Student: The target is programmed cell death protein 5 from Paramecium: MDQLDQKQLEQLKQQQAQKEQMEEIKKSILTQILTPEAKQRLANIKLVKPEKAELIEVQLCQWAKQGKITNQLSEDELIKLLEAAEGQKKQETKVTFQRRKLSSDDDDDI

The starting nanobody is: DVQLVESGGGSVQAGGSLRLSCAASGRTSSLLETAWFRQAPGKEREFVVAILLVVGFTSYADSVKGRFTISVDNAKDTVYLQMNSLKPEDTAVYYCAAEGFGRGRAGGYDYWGLGTQVTVSS

This is the structural model for those sequences.
């Protein structure tokens, strides 16, 4: 390998080290903002639905970095957030049935 | 695809109270966060309060803590801002803003209302 290949290898090692550091930061944040029960629940969900778990982890870390997580999330709160994420996907194909459009003339505030 | 309409603004004397409403319509089930901002003449828009809709966590600017309270009526898709002990410094146009799941991550809030005027006289 010439010097250019050696530089490319070092850049790849640096990229991998940064990726590992970011994962450790994410785990540290999640440990702070989740109760032990919520953390265990999220770990279990990650085994079965890893894409859904990752979406939630990213959102939680984002809120934590913004200072918006004022208390640890309980297992119940985590479950509600997971359900909202799943409902968001299905909402694209479905009418809004709990909105004022369901009763256009009766108790419509508008 | 989401519209926000503020109401409840007006004029009040210092020490008085007002309640602002932010009514959401459209694809509101995708919303995860609602916030209030305000902008006084000649000043930059500033954060007032936010609520994370699913979990109910609230975050207030220091200047309004203890005087302002945010709440949600899920049945009406409406967020309220109760403003007590109002001061002349609270005079501003108040804007409602909202953000959906993962969509506002690149910067700021995706949806904004047109604002409602609040005037507090001495």
């Amino acid at each position: 390998m010439d010097q250019l290949d050696q530089k490319q290898l070092e850049q790849l090692k640096q990229q991998q080290a940064q990726k590992e550091q970011m994962e450790e930061i994410k785990k540290s944040i999640l440990t702070q903002i989740l109760t032990p029960e919520a953390k265990q629940r999220l770990a279990n969900i990650k085994l079965v639905k890893p894409e859904k778990a990752e979406l939630i982890e990213v959102q939680l870390c984002q809120w934590a970095k913004q200072g918006k997580i004022t208390n640890q999330l309980s297992e119940d709160e985590l479950i509600k957030l997971l359900e909202a994420a799943e409902g968001q996907k299905k909402q694209e194909t479905k009418v809004t049935f709990q909105r004022r459009k369901l009763s256009s003339d009766d108790d419509d505030d508008i | 695809d989401v519209q926000l309409v503020e109401s409840g603004g007006g004029s009040v004397q210092a020490g008085g109270s007002l309640r602002l409403s932010c009514a959401a319509s459209g694809r509101t089930s995708s919303l995860l966060e609602t916030a209030w901002f305000r902008q006084a003449p000649g000043k930059e828009r500033e954060f007032v309060v936010a609520i994370l809709l699913v979990v109910g966590f609230t975050s207030y600017a220091d200047s309004v803590k203890g005087r302002f309270t945010i709440s949600v009526d899920n049945a009406k898709d409406t967020v309220y801002l109760q403003m007590n002990s109002l001061k002349p410094e609270d005079t501003a146009v108040y804007y409602c803003a909202a953000e959906g799941f993962g969509r506002g991550r690149a910067g700021g809030y995706d949806y904004w209302g047109l604002g409602t005027q609040v005037t507090v006289s001495s």

How does it sit?

Tutor: In CDR2, V54, V55 and F57 cover the target stretch from I69 to L81. Binder L32 and L52 lie against target W63, while E33 and Y109 make polar contacts with target K68. In CDR3, F101 rests on target L55, I56, Q59, A85 and Q88. Numbering is sequential along each chain. The structures are computer models, and every binding effect is predicted from them, not measured.

Student: The first step is G26E, T58H and F101D. G26 has no steady contact, T58 grazes target T70, and F101 covers the patch around target L55 and I56. Does predicted binding rise?

Tutor: No, it falls, and the start remains the parent, the best design so far. No reliable pose emerges. A charged aspartate probably suits that greasy patch poorly, though the other replacements may contribute.

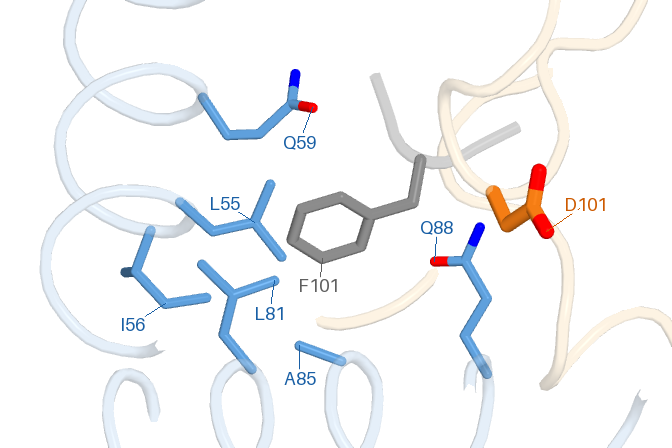
F101D laid onto the parent's pose, with the old side chain gray, the new one orange, and target residues including L55, I56 and A85 blue. Here and below, any dashes link polar atoms that lie close in one sampled model; some don't hold up in repeat predictions, and the text doesn't count them.

Student: E99, in CDR3, has no steady target contact. Predicted gain, loss or no change from E99L?

Tutor: Gain, and E99L is carried forward. The leucine lightly touches target Q59 and W63, and the pose shifts, taking S30 and F101 off target Q88. With such slight new contact, the benefit may come from removing a charge beside a hydrophobic surface.

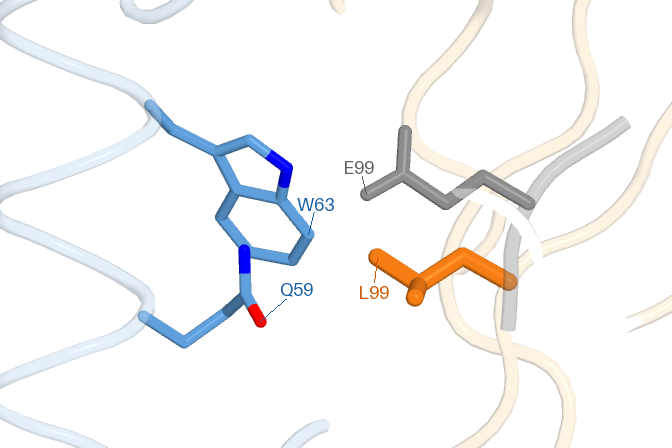
E99L with target Q59 and W63.

Student: S29 brushes target A84 and G87, F101 lies on target L55, I56 and A85, and Y109 hydrogen-bonds to target K68. Are S29L, F101L and Y109T a help, a hindrance or neither?

Tutor: A large predicted hindrance, so the parent stays. The variant cannot be placed with confidence. Threonine is probably too short to keep the tyrosine's hydrogen bond, but its effect is not isolated.

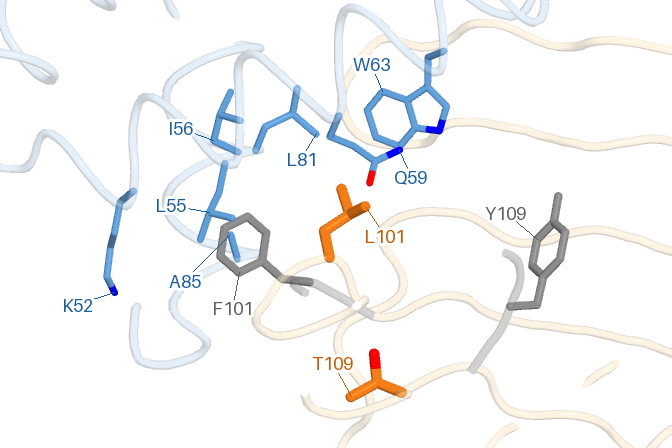
F101L and Y109T laid onto the parent's pose, with target L55, I56, W63 and A85.

Student: F57 sits against target I69, N71 and L73, while G107 in CDR3 has no steady partner. If the parent acquires F57W and G107D, which way does binding move?

Tutor: Sharply downward, by prediction, and neither is kept. There is no trustworthy pose to explain it. The larger ring, the added charge or the loss of a flexible glycine could each matter.

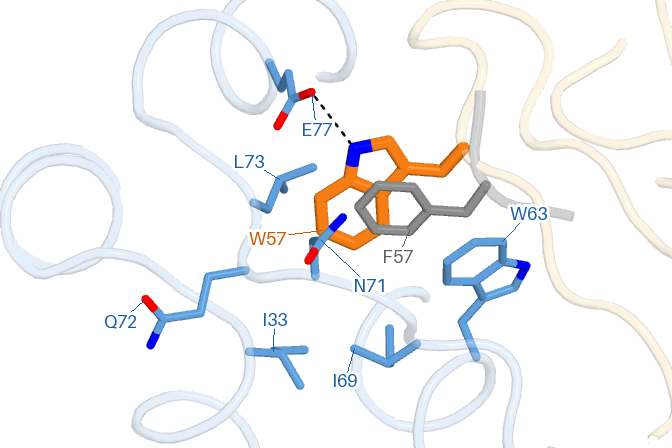
F57W with target I69, N71, L73 and E77.

Student: Determine whether binding rises after F57Q alone, which removes the ring from target I69, N71 and L73.

Tutor: No, predicted binding falls steeply, and F57 stays. The pose becomes uncertain. This single replacement suggests that target I69 and L73 need a hydrophobic partner, a role that glutamine's polar amide fills poorly.

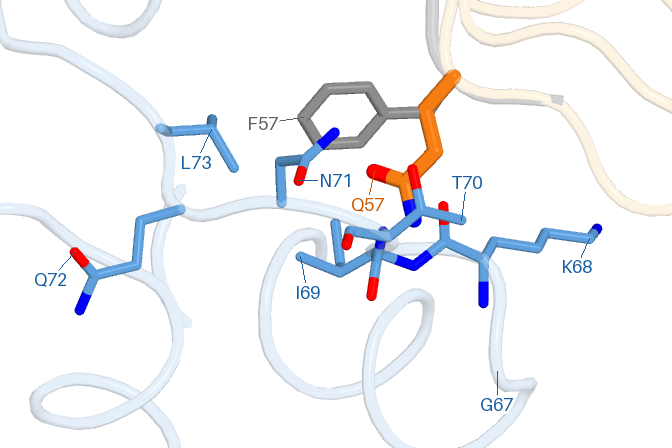
F57Q laid onto the parent's pose, with target I69, N71 and L73.

Student: V55 leans on target E77, beside F57 on its I69 patch. Gain, loss or no change from V55L with F57W?

Tutor: Essentially no predicted change, so the parent stands. Binder L55 reaches target L73 as well as E77, and W57 keeps the old ring's partners and adds E77. Meanwhile L52 loses target K68, which may offset the extra coverage.

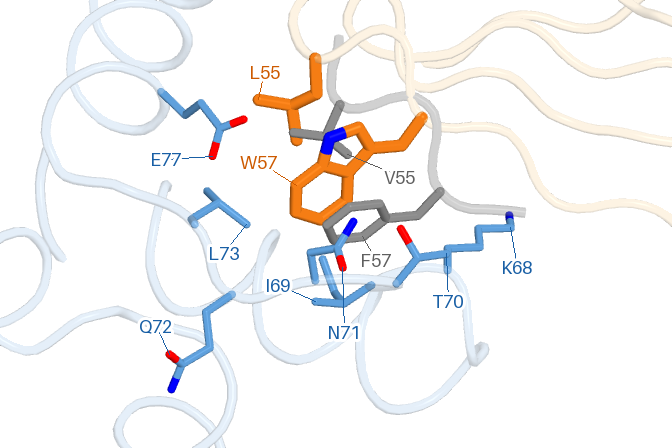
F57W and V55L with target I69, N71, L73 and E77.

Student: S30 in CDR1 skims target A84, and L52 contacts target W63 and K68. What is your verdict on S30G with L52I?

Tutor: A predicted help, and both join the parent. G30 grazes target A84 and G87, I52 keeps only target W63, and framework F47 now meets target K68. A more flexible loop or the differently branched side chain may improve the fit, but I cannot separate them.

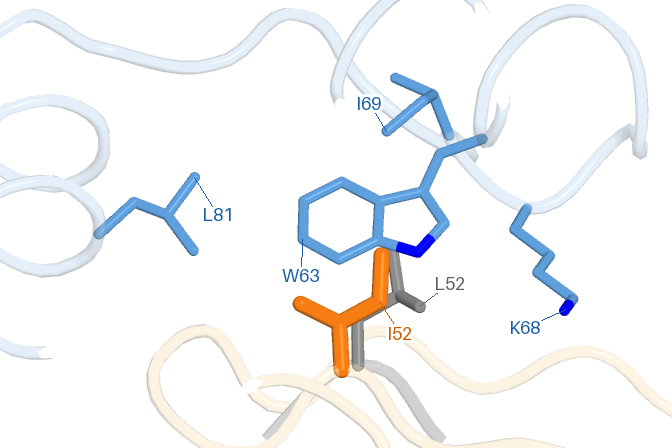
L52I with target W63, K68, I69 and L81.

Student: Suppose the parent takes F57L, F101M and Y109Q. Those rings currently hold the target's I69 patch, L55 patch and K68, respectively. Where does binding go?

Tutor: Downward, the models predict, so none is retained. In a shifted pose, L57 holds only target I69, and M101 touches target L55, I56 and Q59. Q109 has no steady contact, and E33 no longer rests against target K68. Thinner coverage at 57 and the missing hydrogen bond are plausible causes.

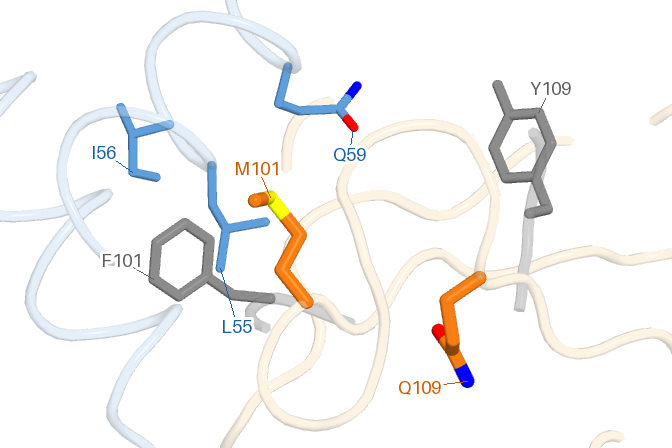
F101M and Y109Q with target L55, I56 and Q59, the old binder laid onto the new pose.

Student: S29 now hydrogen-bonds to the backbone of target G87, F57 covers its usual patch, and L99 brushes target Q59 and W63. Does binding rise after S29G, F57Y and L99V?

Tutor: No, it is predicted to fall a long way, and the parent holds. No dependable pose results. Glycine has no side chain to hydrogen-bond with, tyrosine brings a hydroxyl to a largely greasy patch, and valine has less reach. Any of these could hurt.

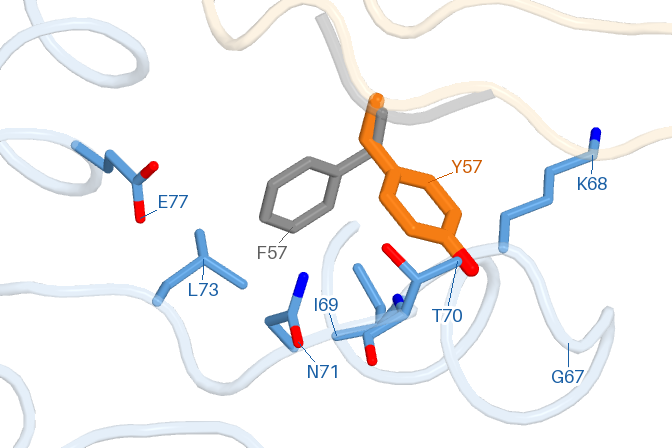
F57Y laid onto the parent's pose, with target I69, N71 and L73.

Student: F101 still lies on target L55, I56 and A85. Gain, loss or no change from F101L alone?

Tutor: No real change in the prediction, so it is not adopted here. Leucine keeps those partners, adds target Q59, and hydrogen-bonds through its backbone to target Q88. R27 and I52 pick up target Q91 and K68, respectively. Apparently this patch accepts a hydrophobic side chain without a ring.

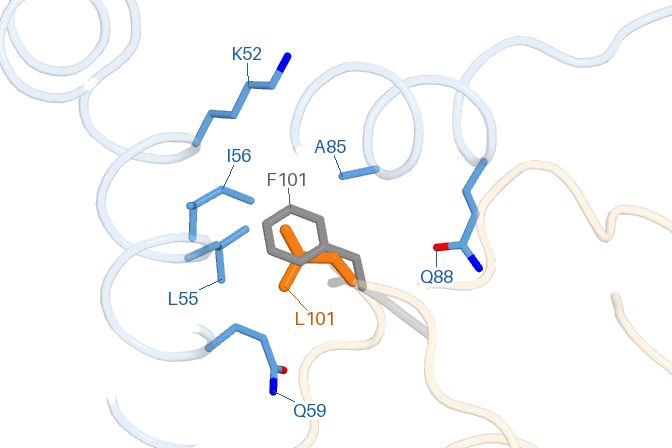
F101L with target L55, I56, Q59, A85 and Q88.

Student: V55 touches target E77 and L81, with F57 and F101 on their usual patches. Are V55L, F57W and F101L together a help, a hindrance or neither?

Tutor: A help to predicted binding, and all are carried forward. Binder L55 spans target E77, K80 and L81, W57 covers target I69, L73 and E77, and L101 keeps the ring's partners. The G107 backbone gains a hydrogen bond to target Q62, while S59 loosens from target K68. The larger CDR2 side chains may fill the surface better. These replacements look neutral in earlier steps, so their value seems to depend on their neighbours.

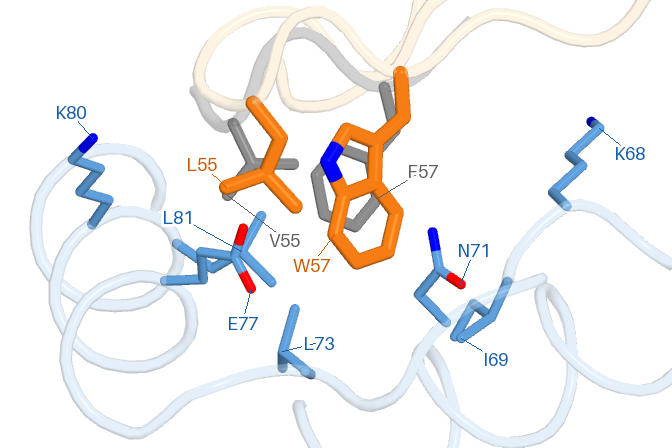
F57W and V55L with target I69, L73, E77, K80 and L81.

Student: R27 grazes target V95, G30 skims target A84 and G87, and I52 rests on target W63. If the parent acquires R27K, G30Y and I52L, which way does binding move?

Tutor: Far downward in the prediction, so all are dropped. The binder has no convincing placement. Leucine at 52 fits in earlier parents, which makes crowding by tyrosine at 30 a reasonable but unproven suspect.

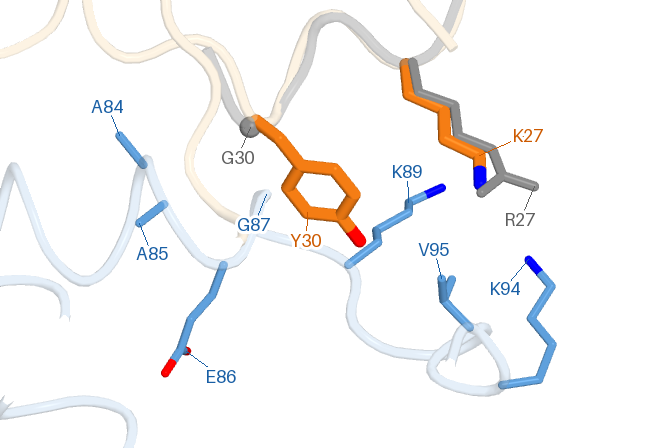
G30Y and R27K laid onto the parent's pose, with target A84, G87 and V95.

Student: S29 brushes target A84 and G87, L32 contacts target W63 and A84, and binder L55 spans target E77, K80 and L81. Determine whether binding rises after S29N, L32I and L55Y.

Tutor: No, computed binding drops heavily, leaving the parent in place. Without a reliable pose, I can only suggest that tyrosine is too bulky against that helix, or that isoleucine's branching disturbs the fit at target W63.

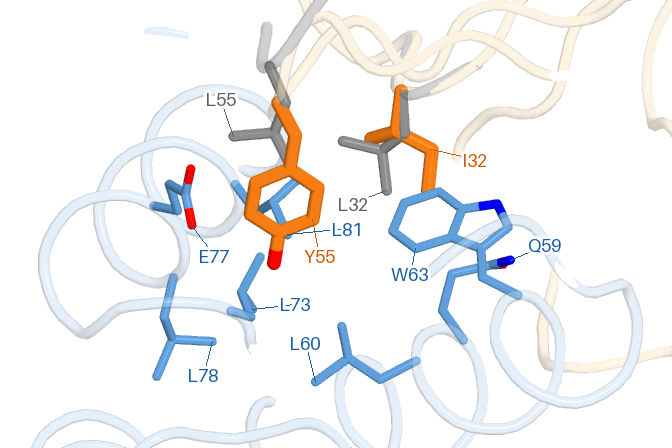
L55Y and L32I laid onto the parent's pose, with target W63, E77 and L81.

Student: R27 just reaches target V95, V54 lies on target K80, L81 and A84, and L101 on target L55, I56 and A85. Gain, loss or no change from R27S, V54G and L101I?

Tutor: A large predicted loss, and none is kept. The pose shifts, with S27 only grazing target Q91 and G54 only grazing target K80. I101 trades target I56 for Q88, where it also makes a backbone hydrogen bond. F47 and G107 lose target K68 and Q62, respectively. Reduced hydrophobic contact at 54 and 101 probably contributes.

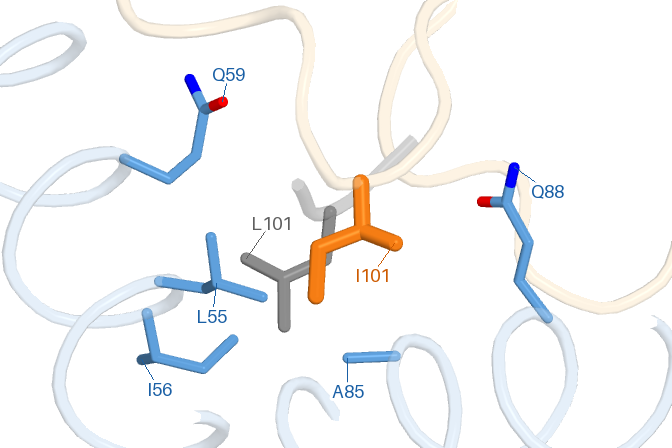
L101I with target L55, I56, A85 and Q88.

Student: L31 has no steady target contact, and the G107 backbone bonds to target Q62. Your verdict on L31I with G107D?

Tutor: Neither help nor hindrance, really, as modelled, so the parent stays. Neither new residue has a steady partner. The bond to target Q62 disappears, which suggests it matters little.

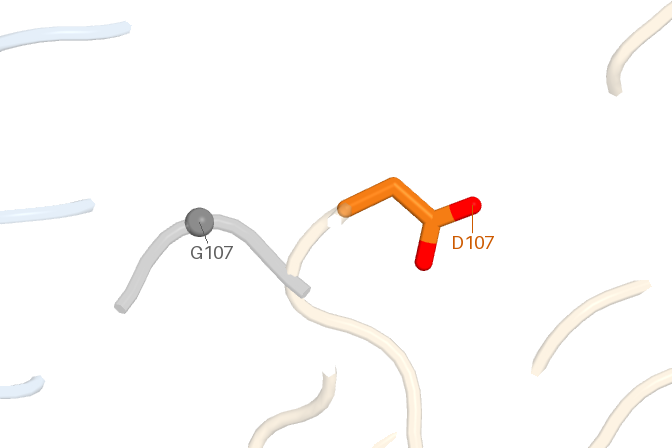
G107D, with the old binder laid onto the new pose and no target residue near enough to draw.

Student: Suppose only R27M is made, at the CDR1 arginine that grazes target V95. Which direction does binding take?

Tutor: Downward, by prediction, so R27 remains. Methionine finds no steady contact, and again F47 loses target K68 and G107 loses target Q62. Arginine's charge may favor this acidic target or support the loop, but its faint direct contact does not explain the result.

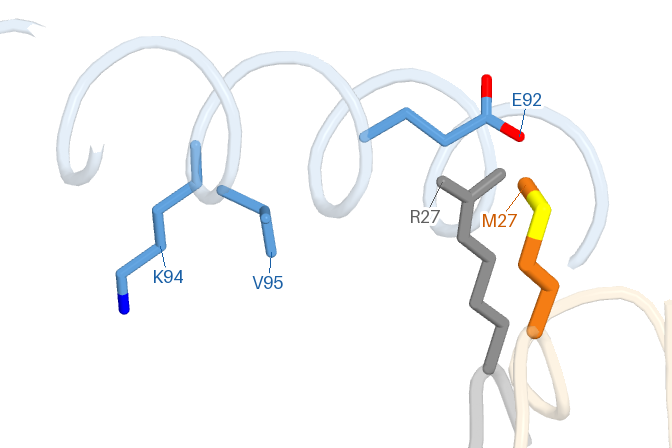
R27M with target E92, K94 and V95.

Student: S29 skims target A84 and G87, V54 sits on target K80, L81 and A84, and S59 brushes target G67 and K68. Does binding rise after S29L, V54F and S59P?

Tutor: No, predicted binding falls sharply, and the parent is unchanged. The pose is unresolved. Phenylalanine may crowd the helix, proline may distort the backbone, and leucine may not fit at 29.

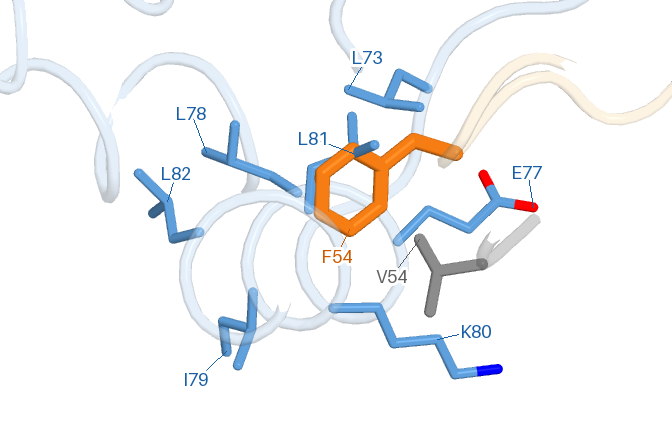
V54F laid onto the parent's pose, with target E77, K80 and L81.

Student: T34 in CDR1 has no steady contact, V54 rests on target K80, L81 and A84, and S59 grazes target G67 and K68. Gain, loss or no change from T34V, V54A and S59T?

Tutor: A predicted gain, and all are kept. V34 still has no steady partner, A54 retains target K80 and L81, and T59 settles against target K68. G107 loses its bond to target Q62. Threonine's extra methyl may support the lysine's long side chain, and alanine may ease the fit, but no single replacement can take the credit.

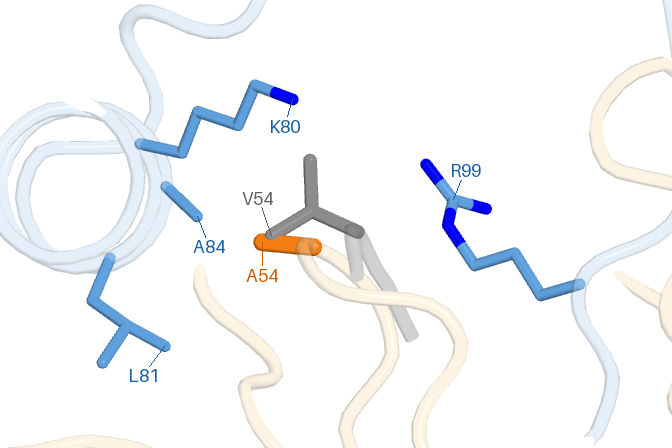
V54A with target K80, L81 and A84, the old binder laid onto the new pose.

Student: Which design is best overall?

Tutor: This last one, which is predicted to bind far better than the start and has a confidently modelled interface. It carries S30G, T34V, L52I, V54A, V55L, F57W, S59T, E99L and F101L.

Its sequence is: DVQLVESGGGSVQAGGSLRLSCAASGRTSGLLEVAWFRQAPGKEREFVVAIILALGWTTYADSVKGRFTISVDNAKDTVYLQMNSLKPEDTAVYYCAALGLGRGRAGGYDYWGLGTQVTVSS

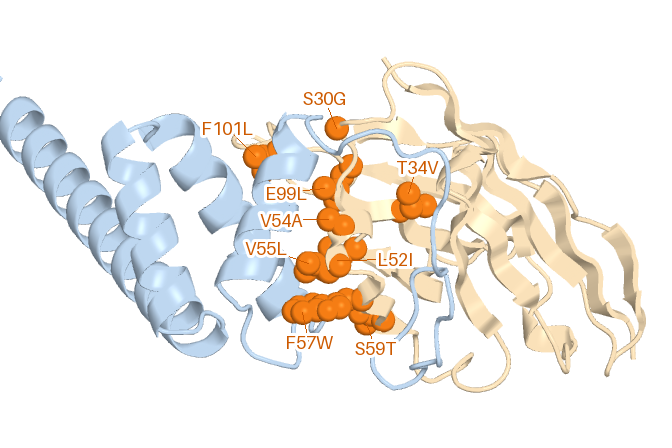
The whole final complex, with the target pale blue, the binder pale orange, and side chains that differ from the start as orange spheres.

Student: What does this target want from a binder?

Tutor: The predictions favor well-fitted hydrophobic contact. In CDR2, that means phenylalanine or tryptophan at 57 over target I69 and L73, with tryptophan faring well only alongside leucine at 55. That leucine and a small alanine or valine at 54 line the target helix around K80 and L81. Binder L32 and I52 cover target W63, with leucine preferred to glutamate nearby at 99. Leucine or phenylalanine at 101 suits target L55, I56 and A85.

The polar anchor is target K68, held by a salt bridge from E33 and a hydrogen bond from Y109, with F47 and T59 alongside. The predictions most clearly disfavor glutamine at 57 and methionine in place of R27. Less certainly, because they come in groups, they also disfavor aspartate at 101, replacing Y109, glycine or phenylalanine at 54, tyrosine at 55 or 57, and larger side chains at 29 or 30.